# Designing a helical minibinder against a DUF4240 protein

A protein surface that mixes nonpolar side chains with charged ones poses a double problem: a binder must bury the greasy patches without stranding a charge or a backbone amide away from water. The surface here belonged to a DUF4240 domain-containing protein from Eisenbacteria bacterium, and the binder was a 73-residue miniprotein. All structures and binding outcomes were computed, and none was measured.

Target sequence: MSPADEKFWDAVDRIRAAEPRYRRECYGFVMAALGWTVQALPAERLADPAHRHLTGGELLQGVVALARREFGLMAPTVFREWGLVQGSDLGAVVFQLVAAGQLSARPEDRPEDFEGGPGLLAALSEGLDLGVPRRPKPRPSGDPDPPGTEA

Starting binder: GLSAKEIAILFRAQLAYIKNNPNYSSSEKRRRVESLKRLVKMFKESGDESDREIFERLLEEFEEVLEILAKNQ

Predicted complex (target, then binder):
């Protein structure tokens, strides 16, 4: 395990010692979803550091998309077990990671940025088909692993 | 929430989806199955003892798929 990975999981463990609301695994997943979503940005955004910062809505959409891809039918059940029920839970996890120095935030970023739209579990359940995957459009090879339980 | 039996049904459906996906390499299938197997362990540990056999049987099914994927490399 790299020193950066140790620093990350030490920070997560300190967060959870103070507020054990969210499972350890969900913090790694949120970081994976962030990286995965940034990698999928249009080339013009990737080329400009000022435009690579995801909005709360973009991160929420990325989290939902990666969860559907990785967990399929299990996605809502996994998120409920993790404590990620509402968009505000995602915001709380993100803000905890920012406060712990594990993510950067712009000064205008607020936890409330995650509170619009349908609930997180509802978004995960929307459009899911049992046993019939929608064939995705071309994606970068080597999609990131969820880091969660492997650290 | 869902019962242990319903959770196991969903895990089996997802396992079948990964196993039969023509767009995943064998190594990608193994990565995804290993990730889901850890989730099965999480539900086994957090659930009632009366449900433990359901998840233990499910873990055996996941290990069988992993063995198949290792042979197909």
């Amino acid at each position: 395990m790299s020193p950066a990975d140790e620093k990350f999981w030490d920070a997560v463990d300190r967060i959870r010692a103070a507020e054990p609301r969210y499972r350890r695994e969900c913090y790694g997943f949120v970081m994976a979803a962030l990286g995965w979503t940034v990698q999928a940005l249009p080339a013009e955004r990737l080329a400009d550091p000022a435009h690579r910062h995801l909005t709360g809505g973009e991160l929420l959409q990325g989290v939902v998309a990666l969860a559907r891809r990785e967990f399929g039918l299990m996605a809502p059940t996994v998120f409920r077990e993790w404590g990620l029920v509402q968009g505000s839970d995602l915001g709380a996890v993100v803000f905890q990671l920012v406060a712990a120095g594990q993510l950067s935030a712009r000064p205008e970023d607020r936890p409330e940025d995650f509170e619009g739209g349908p609930g997180l579990l509802a978004a995960l359940s929307e459009g899911l088909d049992l046993g019939v995957p929608r064939r995705p459009k071309p994606r970068p090879s080597g999609d990131p692993d969820p880091p969660g339980t492997e650290a | 929430g869902l019962s242990a039996k319903e959770i196991a049904i969903l895990f089996r459906a997802q396992l079948a989806y990964i196993k039969n996906n023509p767009n995943y390499s064998s190594s990608e299938k193994r990565r995804r199955v290993e990730s889901l197997k850890r989730l099965v362990k999480m539900f086994k540990e957090s659930g009632d003892e009366s449900d433990r056999e359901i998840f233990e049987r499910l873990l055996e099914e996941f290990e069988e798929v992993l063995e198949i994927l290792a042979k197909n490399q």

Each design was made from, and compared with, the best so far, called the reference. The starting binder, which could not be placed reliably on the target, was the first reference.

## 1. L10I+L39I

The L10I+L39I variant's predicted affinity for the target decreased. The substitutions put β-branched isoleucine, which is less favorable in a helix than leucine, into the binder's first and second helices. Neither version had a dependable binding mode, so contacts could not explain the loss. The starting binder remained the reference.

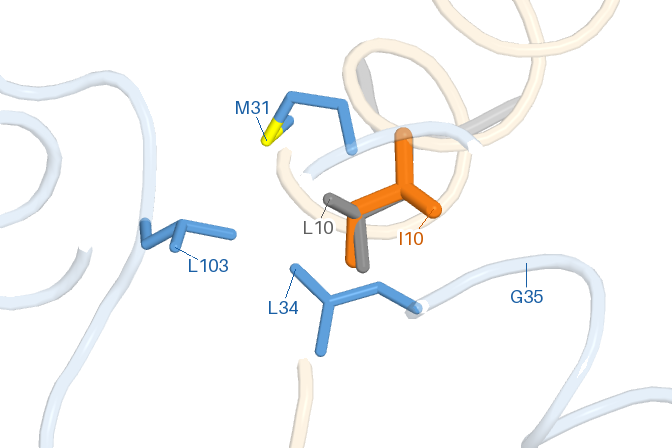
L10I, with the old binder laid onto the new pose, showing the old side chain in gray, the new in orange and target Met31, Leu34, Gly35 and Leu103 in blue. These views use one predicted model apiece and draw its polar contacts as dashes; the description keeps to bonds found in a majority of the models.

## 2. Y17L

When Y17L was introduced into the reference, predicted binding improved greatly. With tyrosine at this first-helix position the binder had no settled placement, whereas Leu17 rested against Leu73 in a target loop. A compact aliphatic side chain probably suited that nonpolar partner better than a large ring bearing a hydroxyl. This design became the reference.

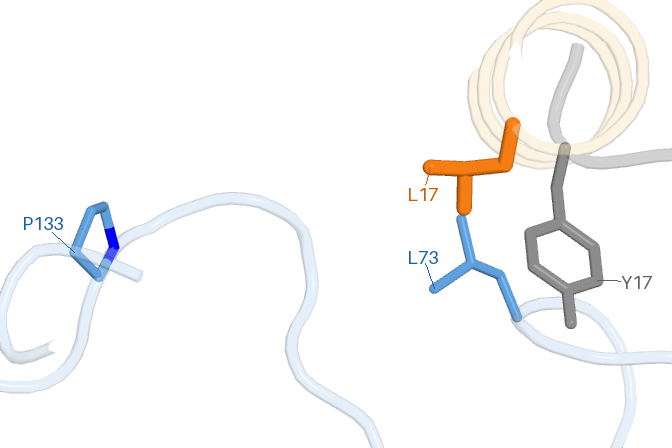
Y17L beside target Leu73 and Pro133.

## 3. G1H

With G1H applied, binding was predicted to be reduced. Gly1, at the binder's N-terminus, only grazed target Arg80, and histidine did the same. The added ring gained nothing visible, but the contacts did not show why it did harm. Gly1 stayed.

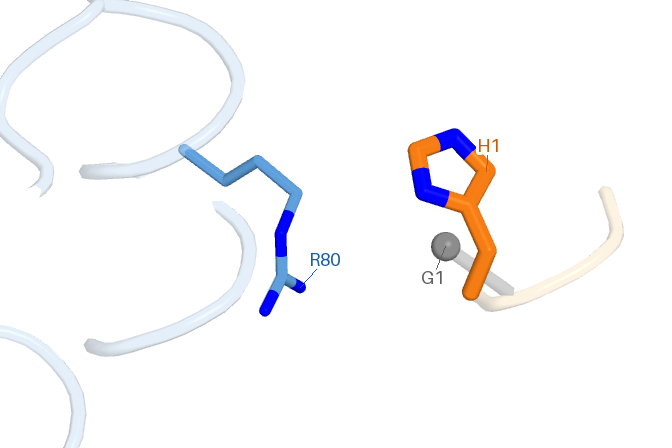
G1H near target Arg80, with the old binder laid onto the new pose.

## 4. G1N+S46E

The G1N+S46E mutant was expected to bind far less avidly than the reference. Gly1 had brushed target Arg80, and Ser46, in the second helix, had hydrogen-bonded to target Glu81. The mutant could no longer be positioned with confidence. Replacing a hydroxyl with a carboxylate beside Glu81 plausibly turned attraction into repulsion, although Asn1 may have contributed. Both substitutions were dropped.

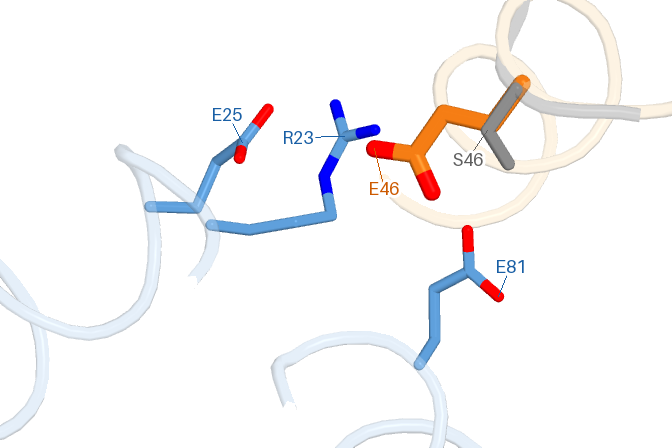
S46E with target Arg23, Glu25 and Glu81, the variant laid onto the earlier design's pose.

## 5. A13K

Variant A13K showed a large gain in computed affinity. Ala13, in the first helix, had made only glancing contact with target Leu73. Lysine retained that and also reached target Leu130 and Gly131, again lightly. Its methylene chain may have covered the nonpolar edge of the site while leaving the charge in water, but such faint contacts did not fully explain the gain. A13K joined Y17L in the reference.

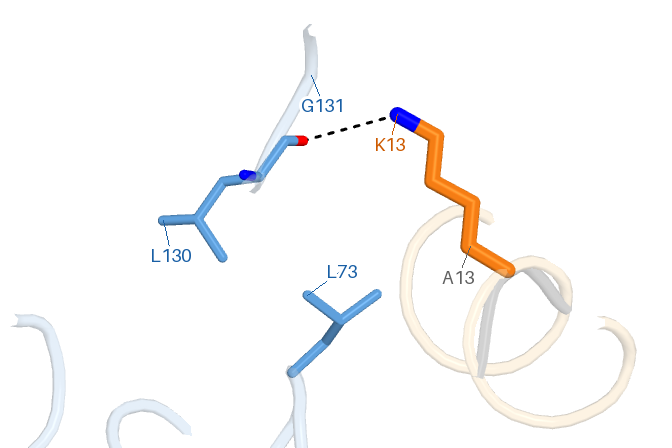
A13K with target Leu73, Leu130 and Gly131, the old binder laid onto the new pose.

## 6. F43L

The predicted change in binding for F43L was a decrease. From the binder's second helix, Phe43 had lain across Thr77, Val78 and Glu81 of a target helix, while leucine reached only Glu81. The ring's breadth, beyond its hydrophobicity, was apparently needed to span neighboring helical turns. Phe43 was retained.

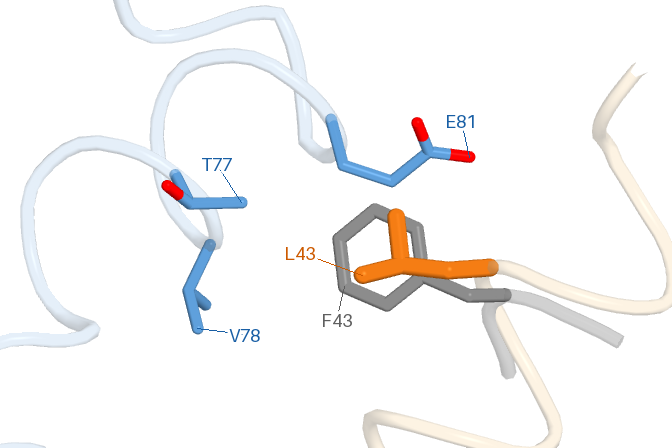
F43L facing target Thr77, Val78 and Glu81.

## 7. L17M

The L17M variant's modelled affinity decreased. Leu17 had sat firmly against target Leu73, but methionine merely skimmed it, and the binder shifted on the target. Taken with the original tyrosine, this suggested that the position depended on shape: branched leucine fitted better than either a flexible chain or an aromatic ring. Leu17 stayed.

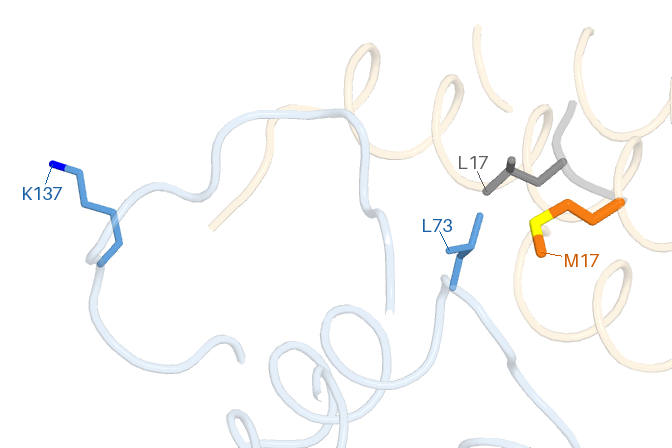
L17M with target Leu73 and Lys137.

## 8. L10F+R31W

When L10F+R31W was introduced, predicted binding weakened severely. Leu10 had nestled against target Met74 and Leu130. Arg31, in the second helix, had formed a salt bridge with target Glu70 while lying near the like charge of Arg69. With both aromatics present, no reliable complex emerged. Either ring might have crowded the interface, and their effects could not be separated. The reference was unchanged.

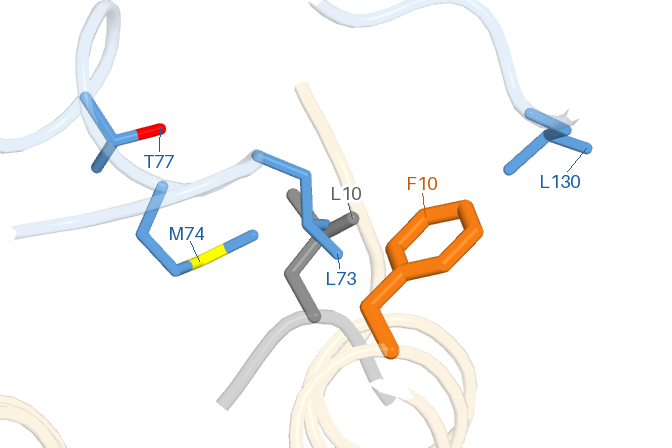
L10F among target Leu73, Met74, Thr77 and Leu130.

## 9. R38F

With R38F applied, binding was presumably maintained, as the prediction hardly moved. Arg38, in the second helix, had no persistent partner on the target, whereas phenylalanine leaned against target Glu25. A ring beside an acidic residue outside the nonpolar patch probably offered little useful burial. The substitution was not adopted.

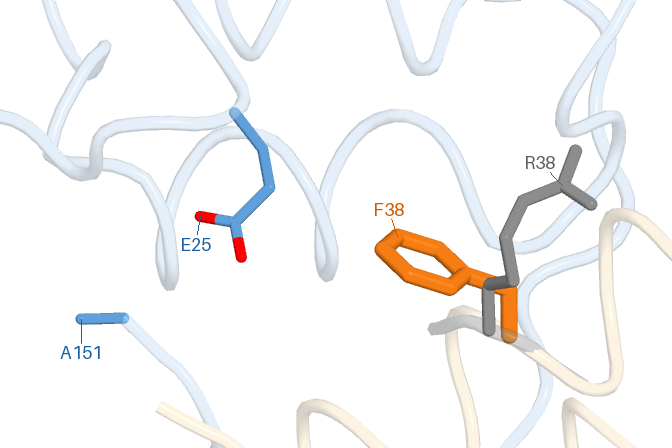
R38F with target Glu25 and Ala151.

## 10. N21S+R38K

The N21S+R38K mutant was expected to bind about as well as the reference. Neither position 21, in a binder loop, nor position 38 engaged the target consistently before or after. Elsewhere, binder Glu6 came to rest against target Val132, with no evident benefit. These conservative polar exchanges seemed to lie outside the working interface, and neither was kept.

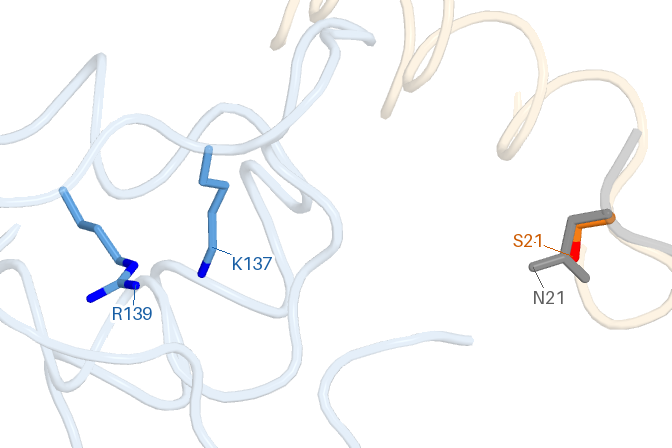
N21S with target Lys137 and Arg139.

## 11. F11L+S35T

Variant F11L+S35T showed a gain in predicted affinity. In the first helix, Leu11 contacted target Met74 as phenylalanine had. In the second, Thr35 settled against target Phe71, which serine had scarcely reached. Binder Leu39 and Phe43 also closed onto Met74, while Met42 lost contact with target Trp82.

Threonine's extra methyl may have filled a gap, and the smaller Leu11 may have made room around Met74, but neither was tested alone. Both were carried into the new reference.

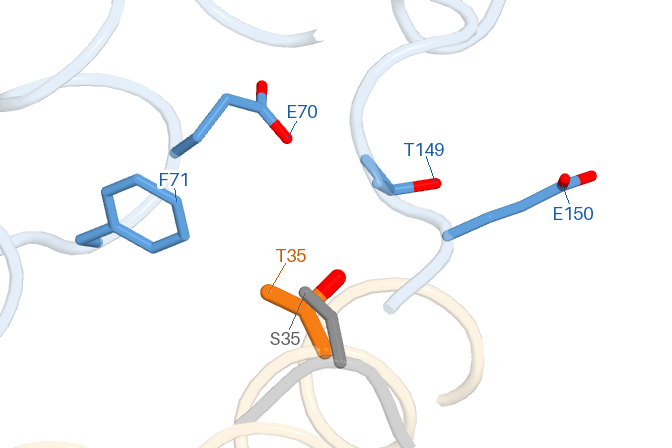
S35T with target Glu70, Phe71, Thr149 and Glu150.

## 12. M42G

For M42G, the computed change in binding was a large decrease. Met42, in the second helix, had stretched along target Arg23 and Glu81, whose hydrocarbon stems can support nonpolar packing. Glycine left only a trace of contact with Arg23. The lost surface probably mattered, and glycine may also have loosened the helix. Met42 was retained.

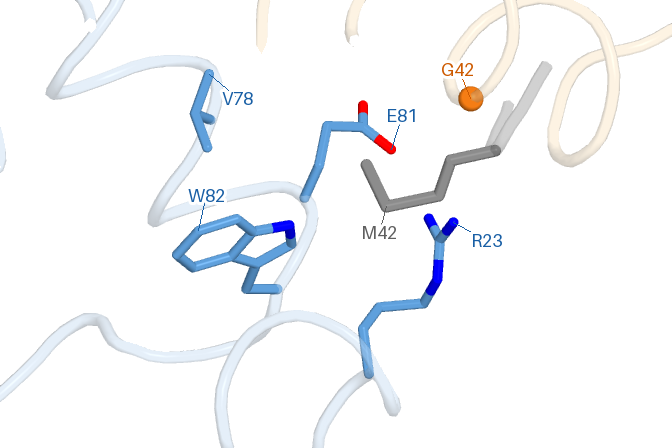
M42G with target Arg23, Val78, Glu81 and Trp82.

## 13. T35I

The T35I variant's predicted affinity was maintained. Isoleucine lay against target Phe71 just as threonine had. Both are β-branched, so the result suggested that threonine's hydroxyl was dispensable and that extra nonpolar bulk added little. Thr35 stayed in the reference.

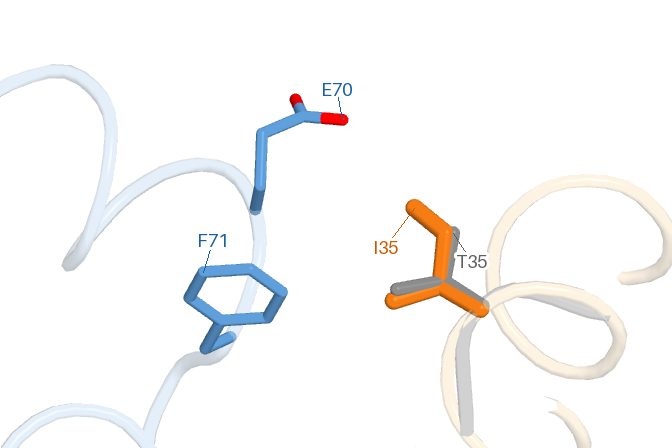
T35I beside target Glu70 and Phe71, with the old binder laid onto the new pose.

## 14. Q14E

When Q14E was introduced, modelled binding was left essentially unchanged. Gln14, in the first helix, fitted against target Gly72 and hydrogen-bonded to the backbone of Leu73, and glutamate preserved both interactions. The two side chains share their length and an oxygen that can accept a bond from a backbone NH, which likely explained the tolerance. Gln14 was kept.

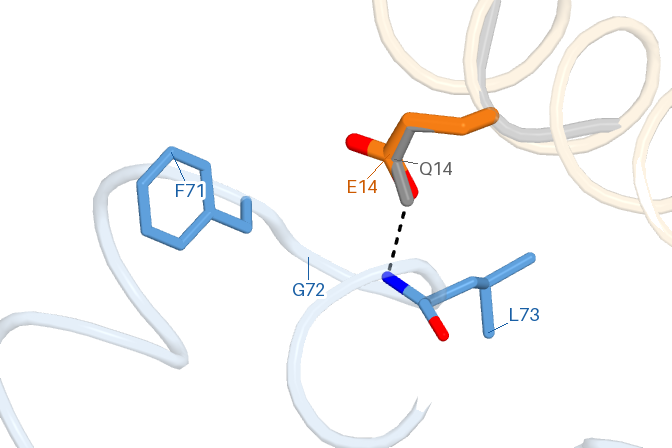
Q14E with target Phe71, Gly72 and Leu73, the old binder laid onto the new pose.

## 15. L11I+R31Y

With L11I+R31Y applied, binding was predicted to be reduced. Ile11 still met target Met74. Tyr31 replaced arginine's salt bridge to target Glu70 with a hydrogen bond and nonpolar contact to the same residue. The cost could have come from branching beside Met74, from exchanging a cation for a ring, or from both. Neither substitution was carried forward.

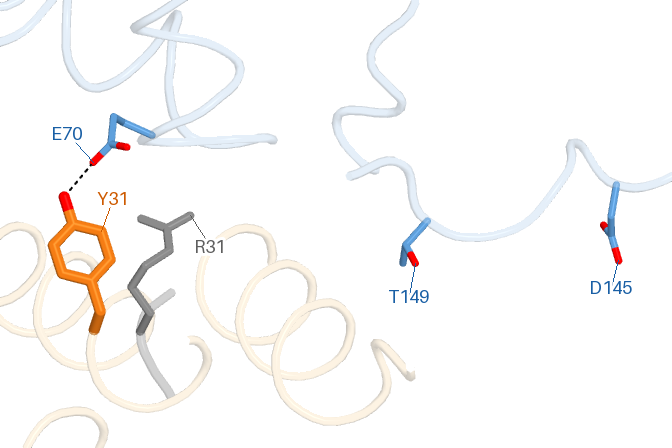
R31Y with target Glu70, Asp145 and Thr149.

## 16. Q14R

The Q14R mutant was expected to bind far less avidly than the reference. Arginine gave up glutamine's hold on target Gly72 and Leu73, instead bonding to the backbone of Arg69 and Glu70 and lying against Phe71 and Met74.

The binder shifted. Its Leu10 gained contact with target Leu73, and its Arg32 traded a bond to the Arg69 backbone for a salt bridge with Glu70. Meanwhile, binder Leu17 left Leu73 and Leu39 left Met74. A longer side chain that donates hydrogen bonds apparently could not fill the role of glutamine or glutamate, and the new contacts did not compensate. Gln14 stayed.

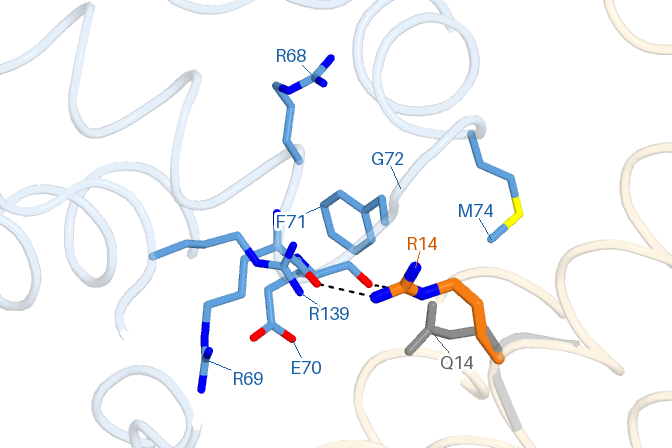
Q14R with target Arg68, Arg69, Glu70, Phe71, Gly72, Met74 and Arg139, the old binder laid onto the new pose.

## 17. R31K

Variant R31K showed no appreciable change in computed affinity. Lysine lost arginine's salt bridge to target Glu70 and found no lasting partner, while binder Leu10 picked up contact with target Leu130. The bridge therefore seemed dispensable, and its loss alone was unlikely to explain the earlier designs with aromatics here. Arg31 remained.

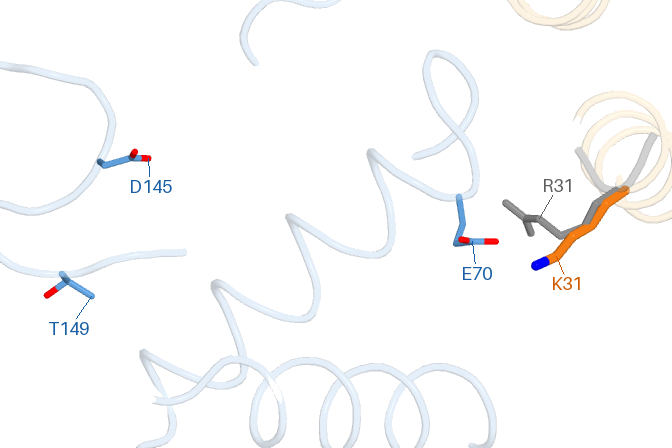
R31K with target Glu70, Asp145 and Thr149.

## 18. S46T

For S46T, the predicted change in binding was negligible. Threonine preserved serine's hydrogen bond to target Glu81 and added nonpolar contact with it, while binder Leu10 again met target Leu130. The shared hydroxyl was probably the useful feature, with the methyl merely tolerated. Ser46 was kept.

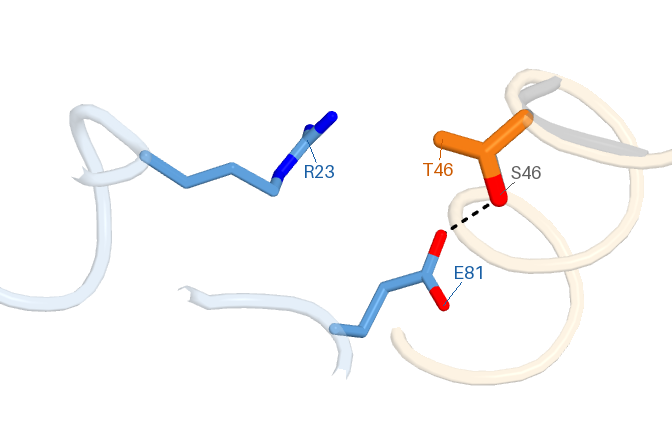
S46T with target Arg23 and Glu81, the old binder laid onto the new pose.

## The resulting binder

Design 11 was the best overall, carrying F11L+A13K+Y17L+S35T. It had a confidently modelled interface and was predicted to bind far better than the starting binder.

Final sequence: GLSAKEIAILLRKQLALIKNNPNYSSSEKRRRVETLKRLVKMFKESGDESDREIFERLLEEFEEVLEILAKNQ

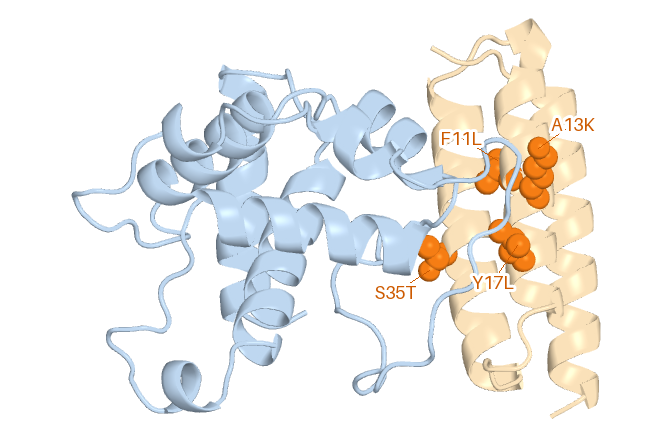
The final complex, with the target in pale blue, the binder in pale orange and side chains that differ from the start as orange spheres.

## What this target wants

The predictions favored a nonpolar face, built from both interface helices, centered on target Met74. Binder Leu10, Leu11, Leu39 and Phe43 surrounded that residue. Leu39 also reached target Phe71 and Val78, and Ile7 and Phe43 covered Thr77. Position 43 did better with an aromatic ring than with leucine, position 42 with methionine's long chain than with glycine, and position 35 accepted either threonine or isoleucine against Phe71.

At the target's Gly72–Leu73 loop, the models favored leucine at binder position 17, lysine over alanine at 13, and glutamine or glutamate at 14 to bond with the backbone. At the rim, serine or threonine at 46 supplied a hydroxyl for target Glu81. Binder Glu45 paired with target Arg23 and Arg32 bonded to the Arg69 backbone, though neither was varied. Position 31 accepted arginine or lysine, and positions 21 and 38 tolerated the changes tried.

The predictions argued against arginine at 14, tyrosine or methionine at 17, glycine at 42, leucine at 43 and histidine at 1. Glutamate at 46, aromatics at 10 or 31 and isoleucine at 10, 11 or 39 were also suspect, but each appeared only alongside another substitution.